Side-chain choices for a minibinder against Cas4

This site on Cas4, a CRISPR-associated exonuclease from Actinomycetes, poses a mixed chemical problem: polar backbone groups, charged side chains and hydrophobic patches lie close together. A binder has to cover the greasy surface while compensating any polar group it takes away from water.

Target sequence: MTGDDPADSGIDLREVPLSALEHYAYCHRQTALIHVEGVWSESVDTVRGDLSHTTVDLPGLQRRRGLTVIRSLPVWSQTHGLRGICDVVEFEGSTATPVEYKVGRHKAGGPAELQLGGQALCLLEAGFDVPTGYIYSVAERRRHAVPIDADLLDRVTTAAIAVRRLMDTPALPTARNDARCRKCSLREDCLPELTDGRRQGTPNLFTPRPLGQWRD

Starting binder, 69 residues: HIELDKRVFSRLIALDEAGQRELIEELAREAIGEAVELDLSEFTDPDERRQAGGLLQAFVKELARLRAQ

Structure prediction before any mutation:
Amino acid sequence: MTGDDPADSGIDLREVPLSALEHYAYCHRQTALIHVEGVWSESVDTVRGDLSHTTVDLPGLQRRRGLTVIRSLPVWSQTHGLRGICDVVEFEGSTATPVEYKVGRHKAGGPAELQLGGQALCLLEAGFDVPTGYIYSVAERRRHAVPIDADLLDRVTTAAIAVRRLMDTPALPTARNDARCRKCSLREDCLPELTDGRRQGTPNLFTPRPLGQWRD
Amino acid sequence: HIELDKRVFSRLIALDEAGQRELIEELAREAIGEAVELDLSEFTDPDERRQAGGLLQAFVKELARLRAQ
């Protein structure tokens, strides 16, 4: 997807994808596998493509005067080094309302809110008012209001710094083998049963060797 | 309602900054009384999509300004 490496930008912040914020809130090692080692899974990307064609015509999006609905809107932040694509943004006057669509049930305070908050941060930097965003859960067939407040935005900027630091770190975070790993599409690359940092001090003979992939 | 398509954005991208501003103002004036829906997934090239996104944000801002008058 991203064609040119921003390496020639010199002093600009390395851009963190908004999806990396959500991954980071979910699992630090997964984030590194996806965004540093270049490991990826079709299941991670497929849901967004399907939702963009299906969900915009869904519930209660009305064609009324004063409303502009944009699908697949690219957003970015130069100040914080962020980039991503919003599933849907509803504009009315100077107010922008991002709506992020998710297949599963929404967990309040969960990882999806961090991605939504990142979308909001980019829209705020572009000059829009963004008091609220929504997570729409397909499984629950409802949307969940997420206030765009200082606490959420602080979590976004903190996560962006942490992801950028992780991108610059030569070692993968250790695994934490727990219930999250059951649904992780990267389980075979992660091997959480063997790489969990809480396992006994026996030498880790199963530690994956460095991949032949070069990050440059 | 008004639909903006890839041809309109391709024309915008080809114009200089002043031409872009003028065309955006014209499009926004025509959209004042309308509901507007747009889908940028048609732009598969990342650079074109980012440019279209920026121009679209400018269009939304101009439309908001005109509607506030």

All structures here are predictions, and each outcome is computed from the modelled interface, with nothing measured. The binder initially meets the target mainly through its second strand and third helix. Each candidate is made from the working design, meaning the best so far, and compared with it. Target residues are always labelled as such; all others are the binder's.

1. L38P/L56Q comes out far behind the starting design in the prediction. L38, on the second strand, forms backbone hydrogen bonds with target V69 and R71. Proline has no amide hydrogen to donate, and the bond to target V69 disappears, along with the nearby one between V36 and target L67. On the third helix, Q56 still lies against target I70 and adds target L73, placing a polar amide among hydrocarbon side chains. Broken strand pairing is a likely cause, though both edits may contribute.

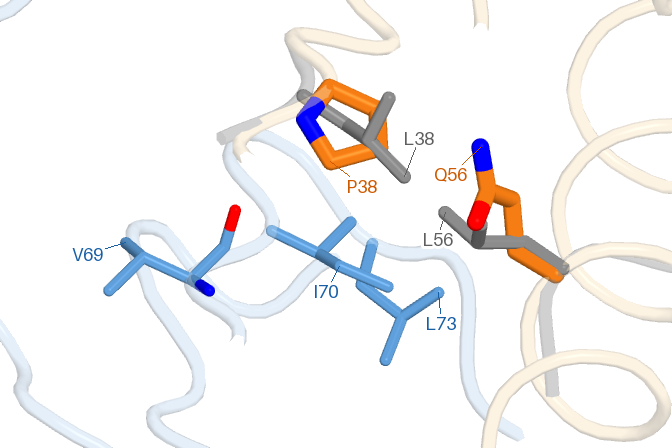
L38P/L56Q beside target V69, I70 and L73, with old side chains in gray, new ones in orange and target residues in blue. Here and below, any dashes link polar atoms that lie close in one sampled model; some don't hold up in repeat predictions, and the text doesn't count them.

2. L56E/K61E also falls far behind in the prediction. In the working design, L56 rests against target I70, while K61, further along the helix, lies on target F128 and hydrogen bonds to the backbone of target A126. The variant cannot be placed reliably, so its contacts are unknown. Plausibly, a charge is costly to bury at position 56, and glutamate at 61 cannot replace lysine as a hydrogen bond donor.

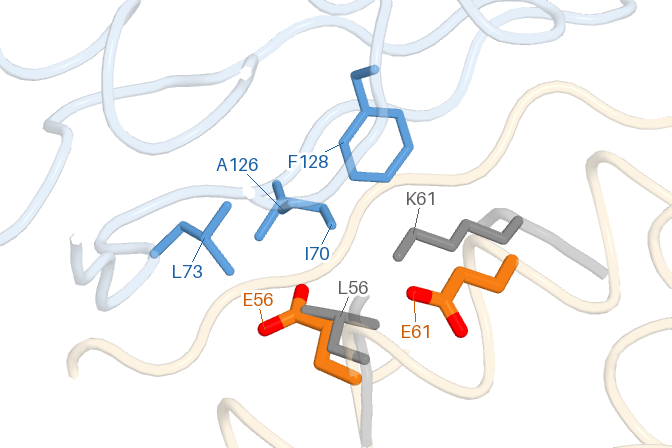
L56E/K61E shown with target I70, L73, A126 and F128.

3. With P46E/L63F, the candidate comes out behind. Both edits are in the third helix. P46 has no consistent contact with the target, whereas E46 forms a salt bridge to target R83; position 63 only grazes target T68 with either side chain. These contacts do not explain the setback. Losing a rigid proline or accommodating a phenyl ring might disturb the binder's own fold.

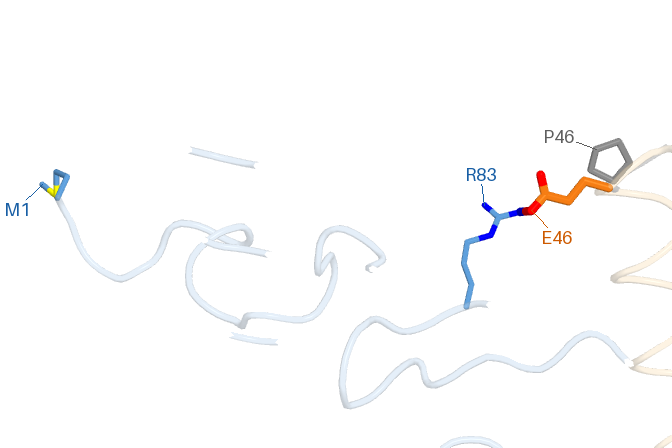
P46E shown with target M1 and R83.

4. The prediction puts L40Y/K61W behind, so the starting sequence remains the working design. L40, in the loop after the second strand, makes a backbone hydrogen bond with target R71 and nestles against target S72 and L73. Tyrosine loses that bond and keeps only glancing contact. W61 spreads over target S94, G127 and F128 but gives up the hydrogen bond to target A126. The added aromatic surface apparently fails to repay the lost interactions, even with L56 now reaching target L73.

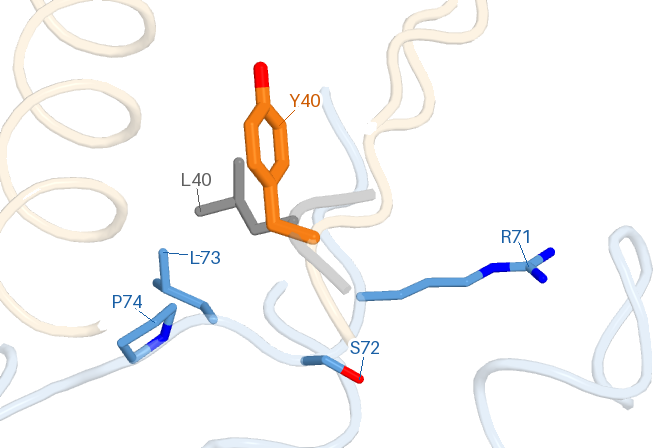
L40Y shown with target R71, S72, L73 and P74.

5. R49H/Q51E comes out ahead in the prediction and becomes the working design. R49, early in the third helix, leans on target P74 and I85. Histidine preserves those contacts and adds hydrogen bonds to the side chain and backbone of target S72. A compact ring with donor and acceptor nitrogens seems well suited to a serine bordered by hydrophobic residues. Position 51 makes no lasting target contact before or after, so H49 is the more visible explanation, but the edits are not tested apart.

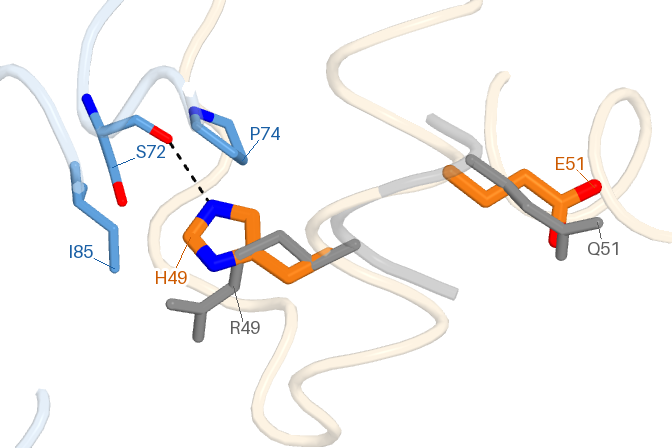
R49H/Q51E shown with target S72, P74 and I85.

6. E37F/H49F lands behind the new working design. On the second strand, F37 contacts target V69 where glutamate lay against target R63. F49 still covers target S72, P74 and I85, but a phenyl ring cannot supply histidine's hydrogen bonds. Elsewhere, D39 loses its salt bridge to target R71, A35 leaves target R64, and L40 leaves target I70. The cost may be spread across the interface and cannot be assigned to either edit.

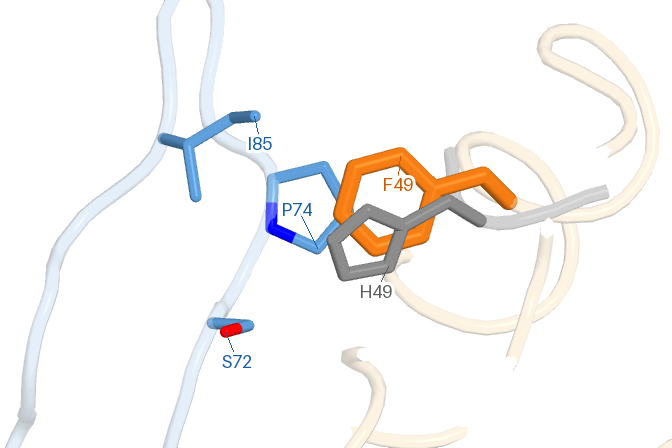
H49F shown with target S72, P74 and I85.

7. L38I/L56A moves ahead in the prediction, and both edits are carried forward. I38 keeps the backbone hydrogen bonds with target V69 and R71 and adds side-chain contact with target I70. Its beta-branched shape is also generally favorable in a strand. A56 merely brushes target I70 and L73, whereas leucine sat against the former. Q57 now reaches target L73 as L40 lets go of it, and the salt bridge from D39 to target R71 is lost. The edits may be complementary, with the smaller helix residue leaving room for isoleucine to settle against the target.

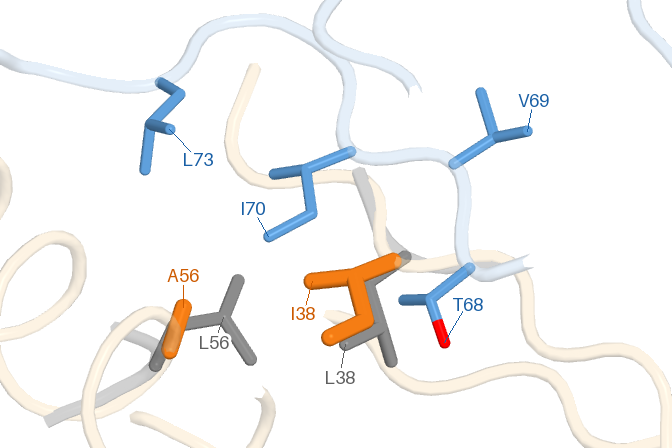
L38I/L56A shown with target T68, V69, I70 and L73.

8. V36S/A56L comes out behind and is set aside. S36 retains valine's backbone hydrogen bonds with target L67 and V69 and its contact with target T68, although serine offers less hydrophobic surface and favors strands less. With leucine back at 56, contact with target I70 returns, target L73 passes from Q57 back to L40, and H1 leaves target R63. This fits a preference for a small residue at 56, but the serine could equally be responsible.

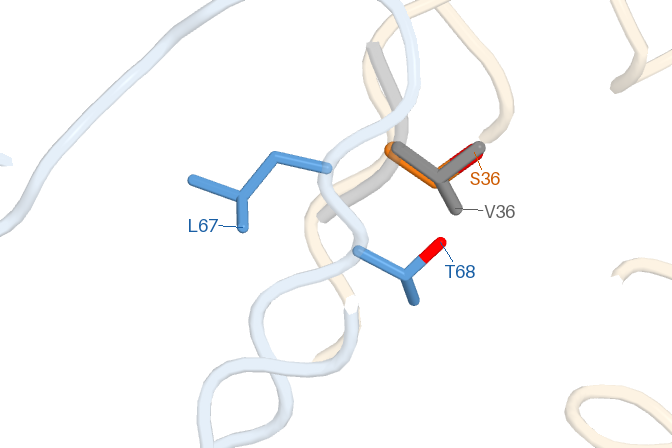
V36S shown with target L67 and T68.

9. D39I/Q57N finishes far behind in the prediction. In the working design, D39 on the second strand rests against target R71. Q57 on the third helix touches target L73 and F128 while hydrogen bonding to the backbone of target P74. No dependable arrangement emerges for the variant, so any explanation is tentative. Asparagine is one methylene shorter and may not reach that backbone, while isoleucine removes a negative charge beside an arginine.

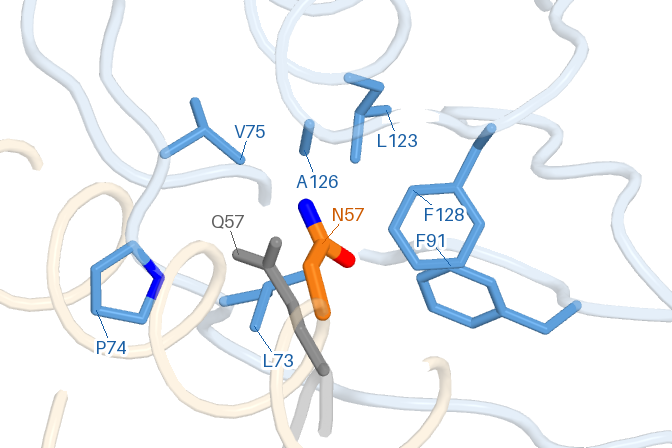
Q57N, with the variant laid onto the earlier design's pose, shown with target L73, P74, V75, F91 and F128.

10. E37F/H49L comes out about level, leaving the working design unchanged. F37 trades a salt bridge with target R63 for contact with target V56, L58, V69 and R71. L49 holds on to target P74 and I85 but loses the hydrogen bonds to target S72. Meanwhile, H1 shifts to target L61 and Q62, and Q57 loses its bond to target P74. New hydrophobic contact may offset the polar losses. Candidate 6 also carries E37F, but on a different background, so the two do not cleanly compare leucine with phenylalanine.

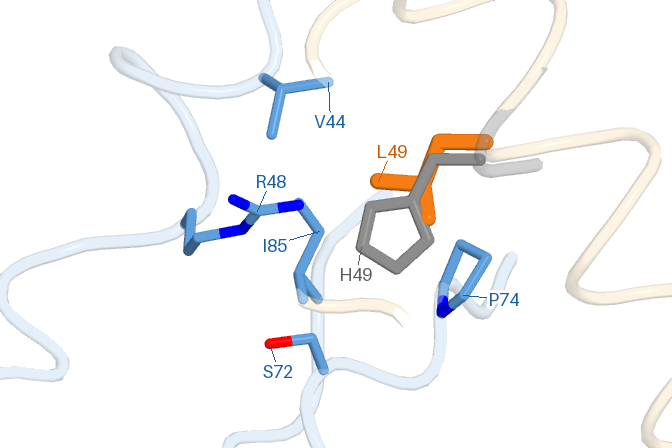
H49L shown with target V44, R48, S72, P74 and I85.

11. For H1W/V60I, the prediction is essentially unchanged, and neither edit is kept. At the amino terminus, tryptophan lies against target R63 as histidine does. V60 on the third helix contacts target F91 and F128, and the larger isoleucine extends to target T68 and I70 as well, while Q57 slips off target L73. This hydrophobic patch seems to accept either branched side chain without rewarding the extra bulk.

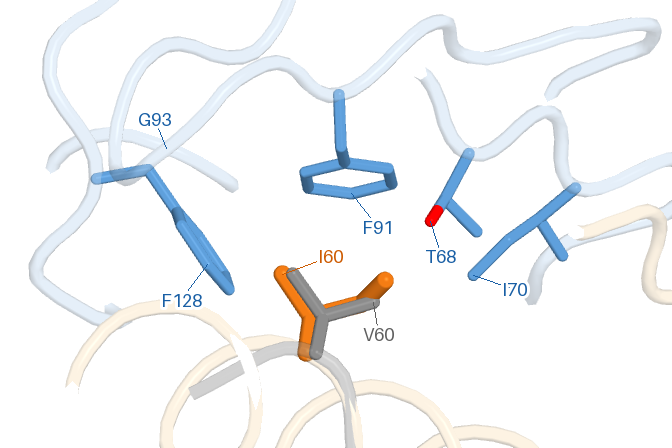
V60I shown with target T68, I70, F91, G93 and F128.

12. H1Q/E48L roughly ties with the working design and is not adopted. Q1 stays against target R63 and adds a hydrogen bond to it. Position 48, in the third helix, has no persistent target contact as either residue, and L40 loses touch with target S72. A hydrogen bond at a chain end probably earns little because water competes for the same groups.

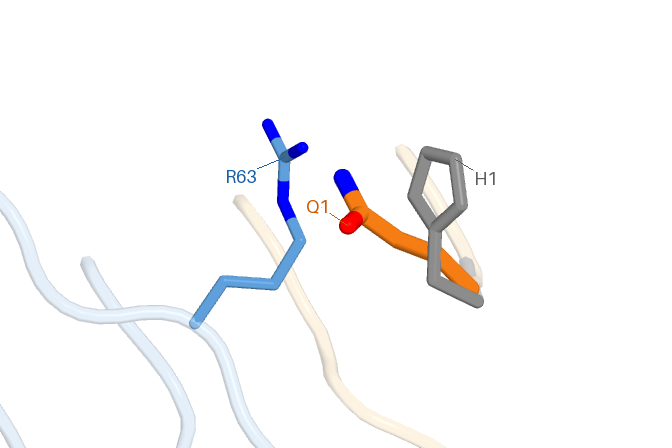
H1Q shown with target R63.

13. H49W/R50P is neither ahead nor behind in the prediction, so the working design stands. W49 keeps contact with target P74 and I85 but not the bonds to target S72. R50, next along the helix, forms a salt bridge with target E15 and lies on target W76; proline drops the bridge and scarcely reaches the ring. L40 shifts from target S72 to target L73. The contacts do not explain why so much loss is tolerated, although exposed salt bridges often contribute little.

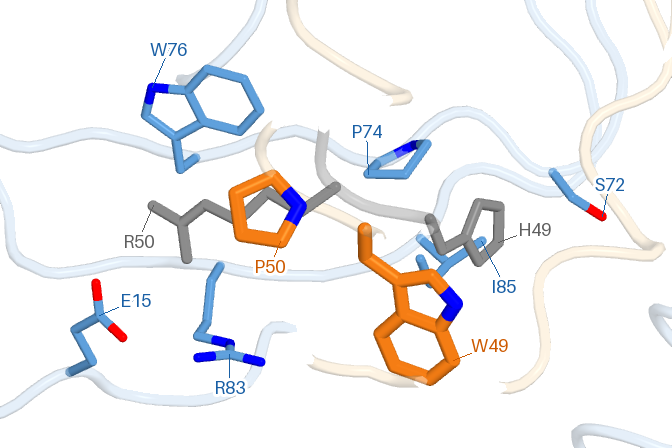
H49W/R50P shown with target E15, S72, P74, W76 and I85.

14. H1Q/E3Y comes out about even and is not carried forward. Here Q1 only skims target R63. E3, on the first strand, has a salt bridge to that same arginine, whereas tyrosine finds no regular partner. E37 gains a salt bridge with target R71, which may compensate. The charge pairing around these target arginines appears adaptable.

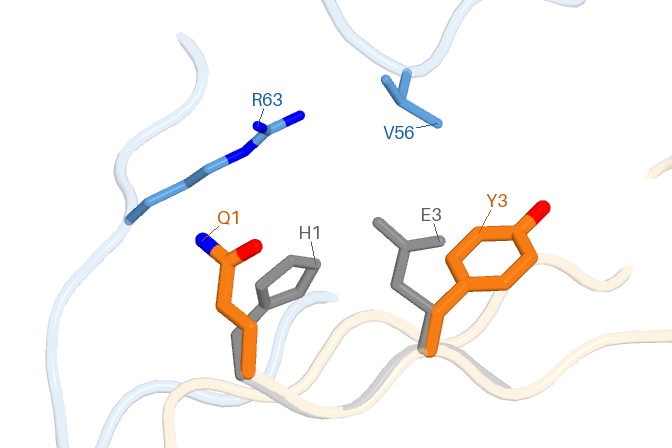
H1Q/E3Y shown with target V56 and R63.

15. The prediction places D39T/A64L level with the working design, which stays as it is. T39 has only faint contact with target R71, where aspartate sat against it. Late in the third helix, L64 keeps alanine's contact with target G93 and adds target F128, while L40 moves from target S72 to target L73. Small gains and losses may cancel. Aspartate at 39 looks dispensable here, which casts some suspicion on Q57N in candidate 9, although threonine and isoleucine need not behave alike.

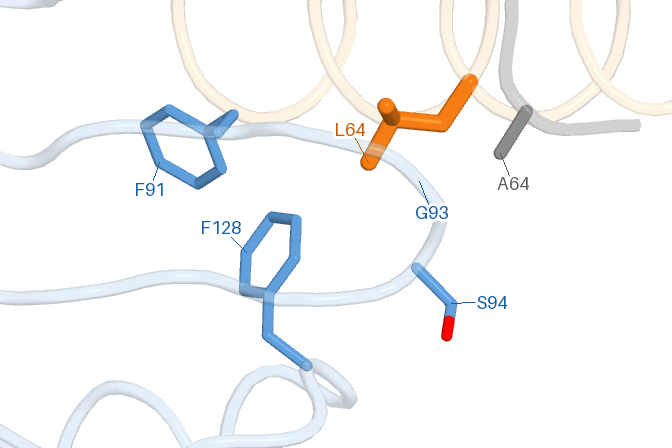
A64L shown with target F91, G93, S94 and F128.

16. H1M/A35P makes no appreciable difference in the prediction and is not kept. M1 largely withdraws from target R63. A35, in the loop leading into the second strand, touches target R63 and R64, and proline retains only the latter. Unlike position 38, this position makes no backbone hydrogen bond to the target, which may be why proline is tolerated.

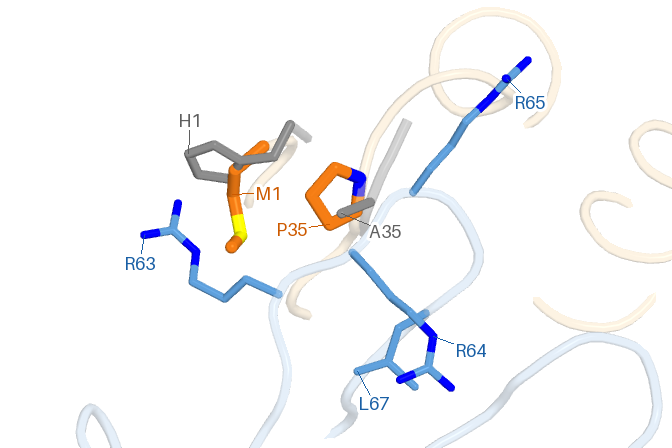
H1M/A35P shown with target R63, R64, R65 and L67.

The best design overall is candidate 7, which carries L38I/R49H/Q51E/L56A relative to the start. It comes out far ahead of the starting design in the prediction, and its interface is modelled with confidence.

Final sequence: HIELDKRVFSRLIALDEAGQRELIEELAREAIGEAVEIDLSEFTDPDEHREAGGLAQAFVKELARLRAQ

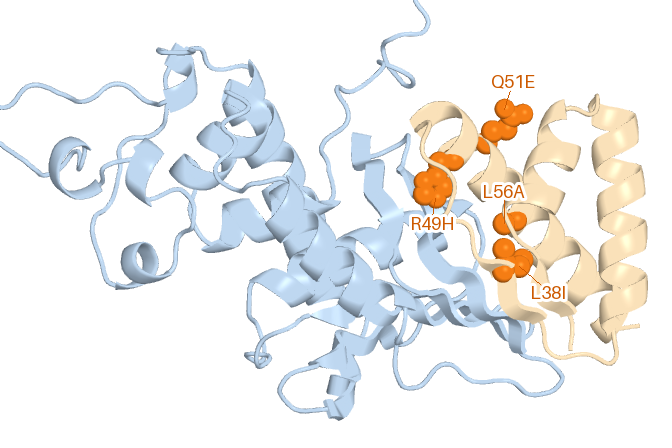
The final complex, with the target in pale blue, the binder in pale orange and side chains that differ from the start as orange spheres.

Against this target, the predictions favor a binder whose backbone at positions 36, 38 and 40 pairs with target L67, V69 and R71. The preferred side chains there are aliphatic: valine, isoleucine and leucine, respectively. On the helix, they favor a small residue at 56 alongside I38, glutamine at 57 reaching the backbone of target P74, valine or isoleucine at 60 against target F91 and F128, and lysine at 61 bonding to target A126. Position 49 consistently covers target P74 and I85; histidine adds bonds to target S72, though candidates with leucine or tryptophan keep pace. Since every candidate changes two residues, these individual preferences remain inferences.

The predictions are fairly indifferent to the edits at positions 1, 3, 35, 48, 50 and 64. They disfavor candidates with proline or serine in the paired strand, tyrosine at 40, a polar or charged residue at 56, a shortened side chain at 57, or glutamate or tryptophan at 61. Above all, they favor preserving the strand pairing and the hydrophobic fit beside it over adding peripheral salt bridges or bulk.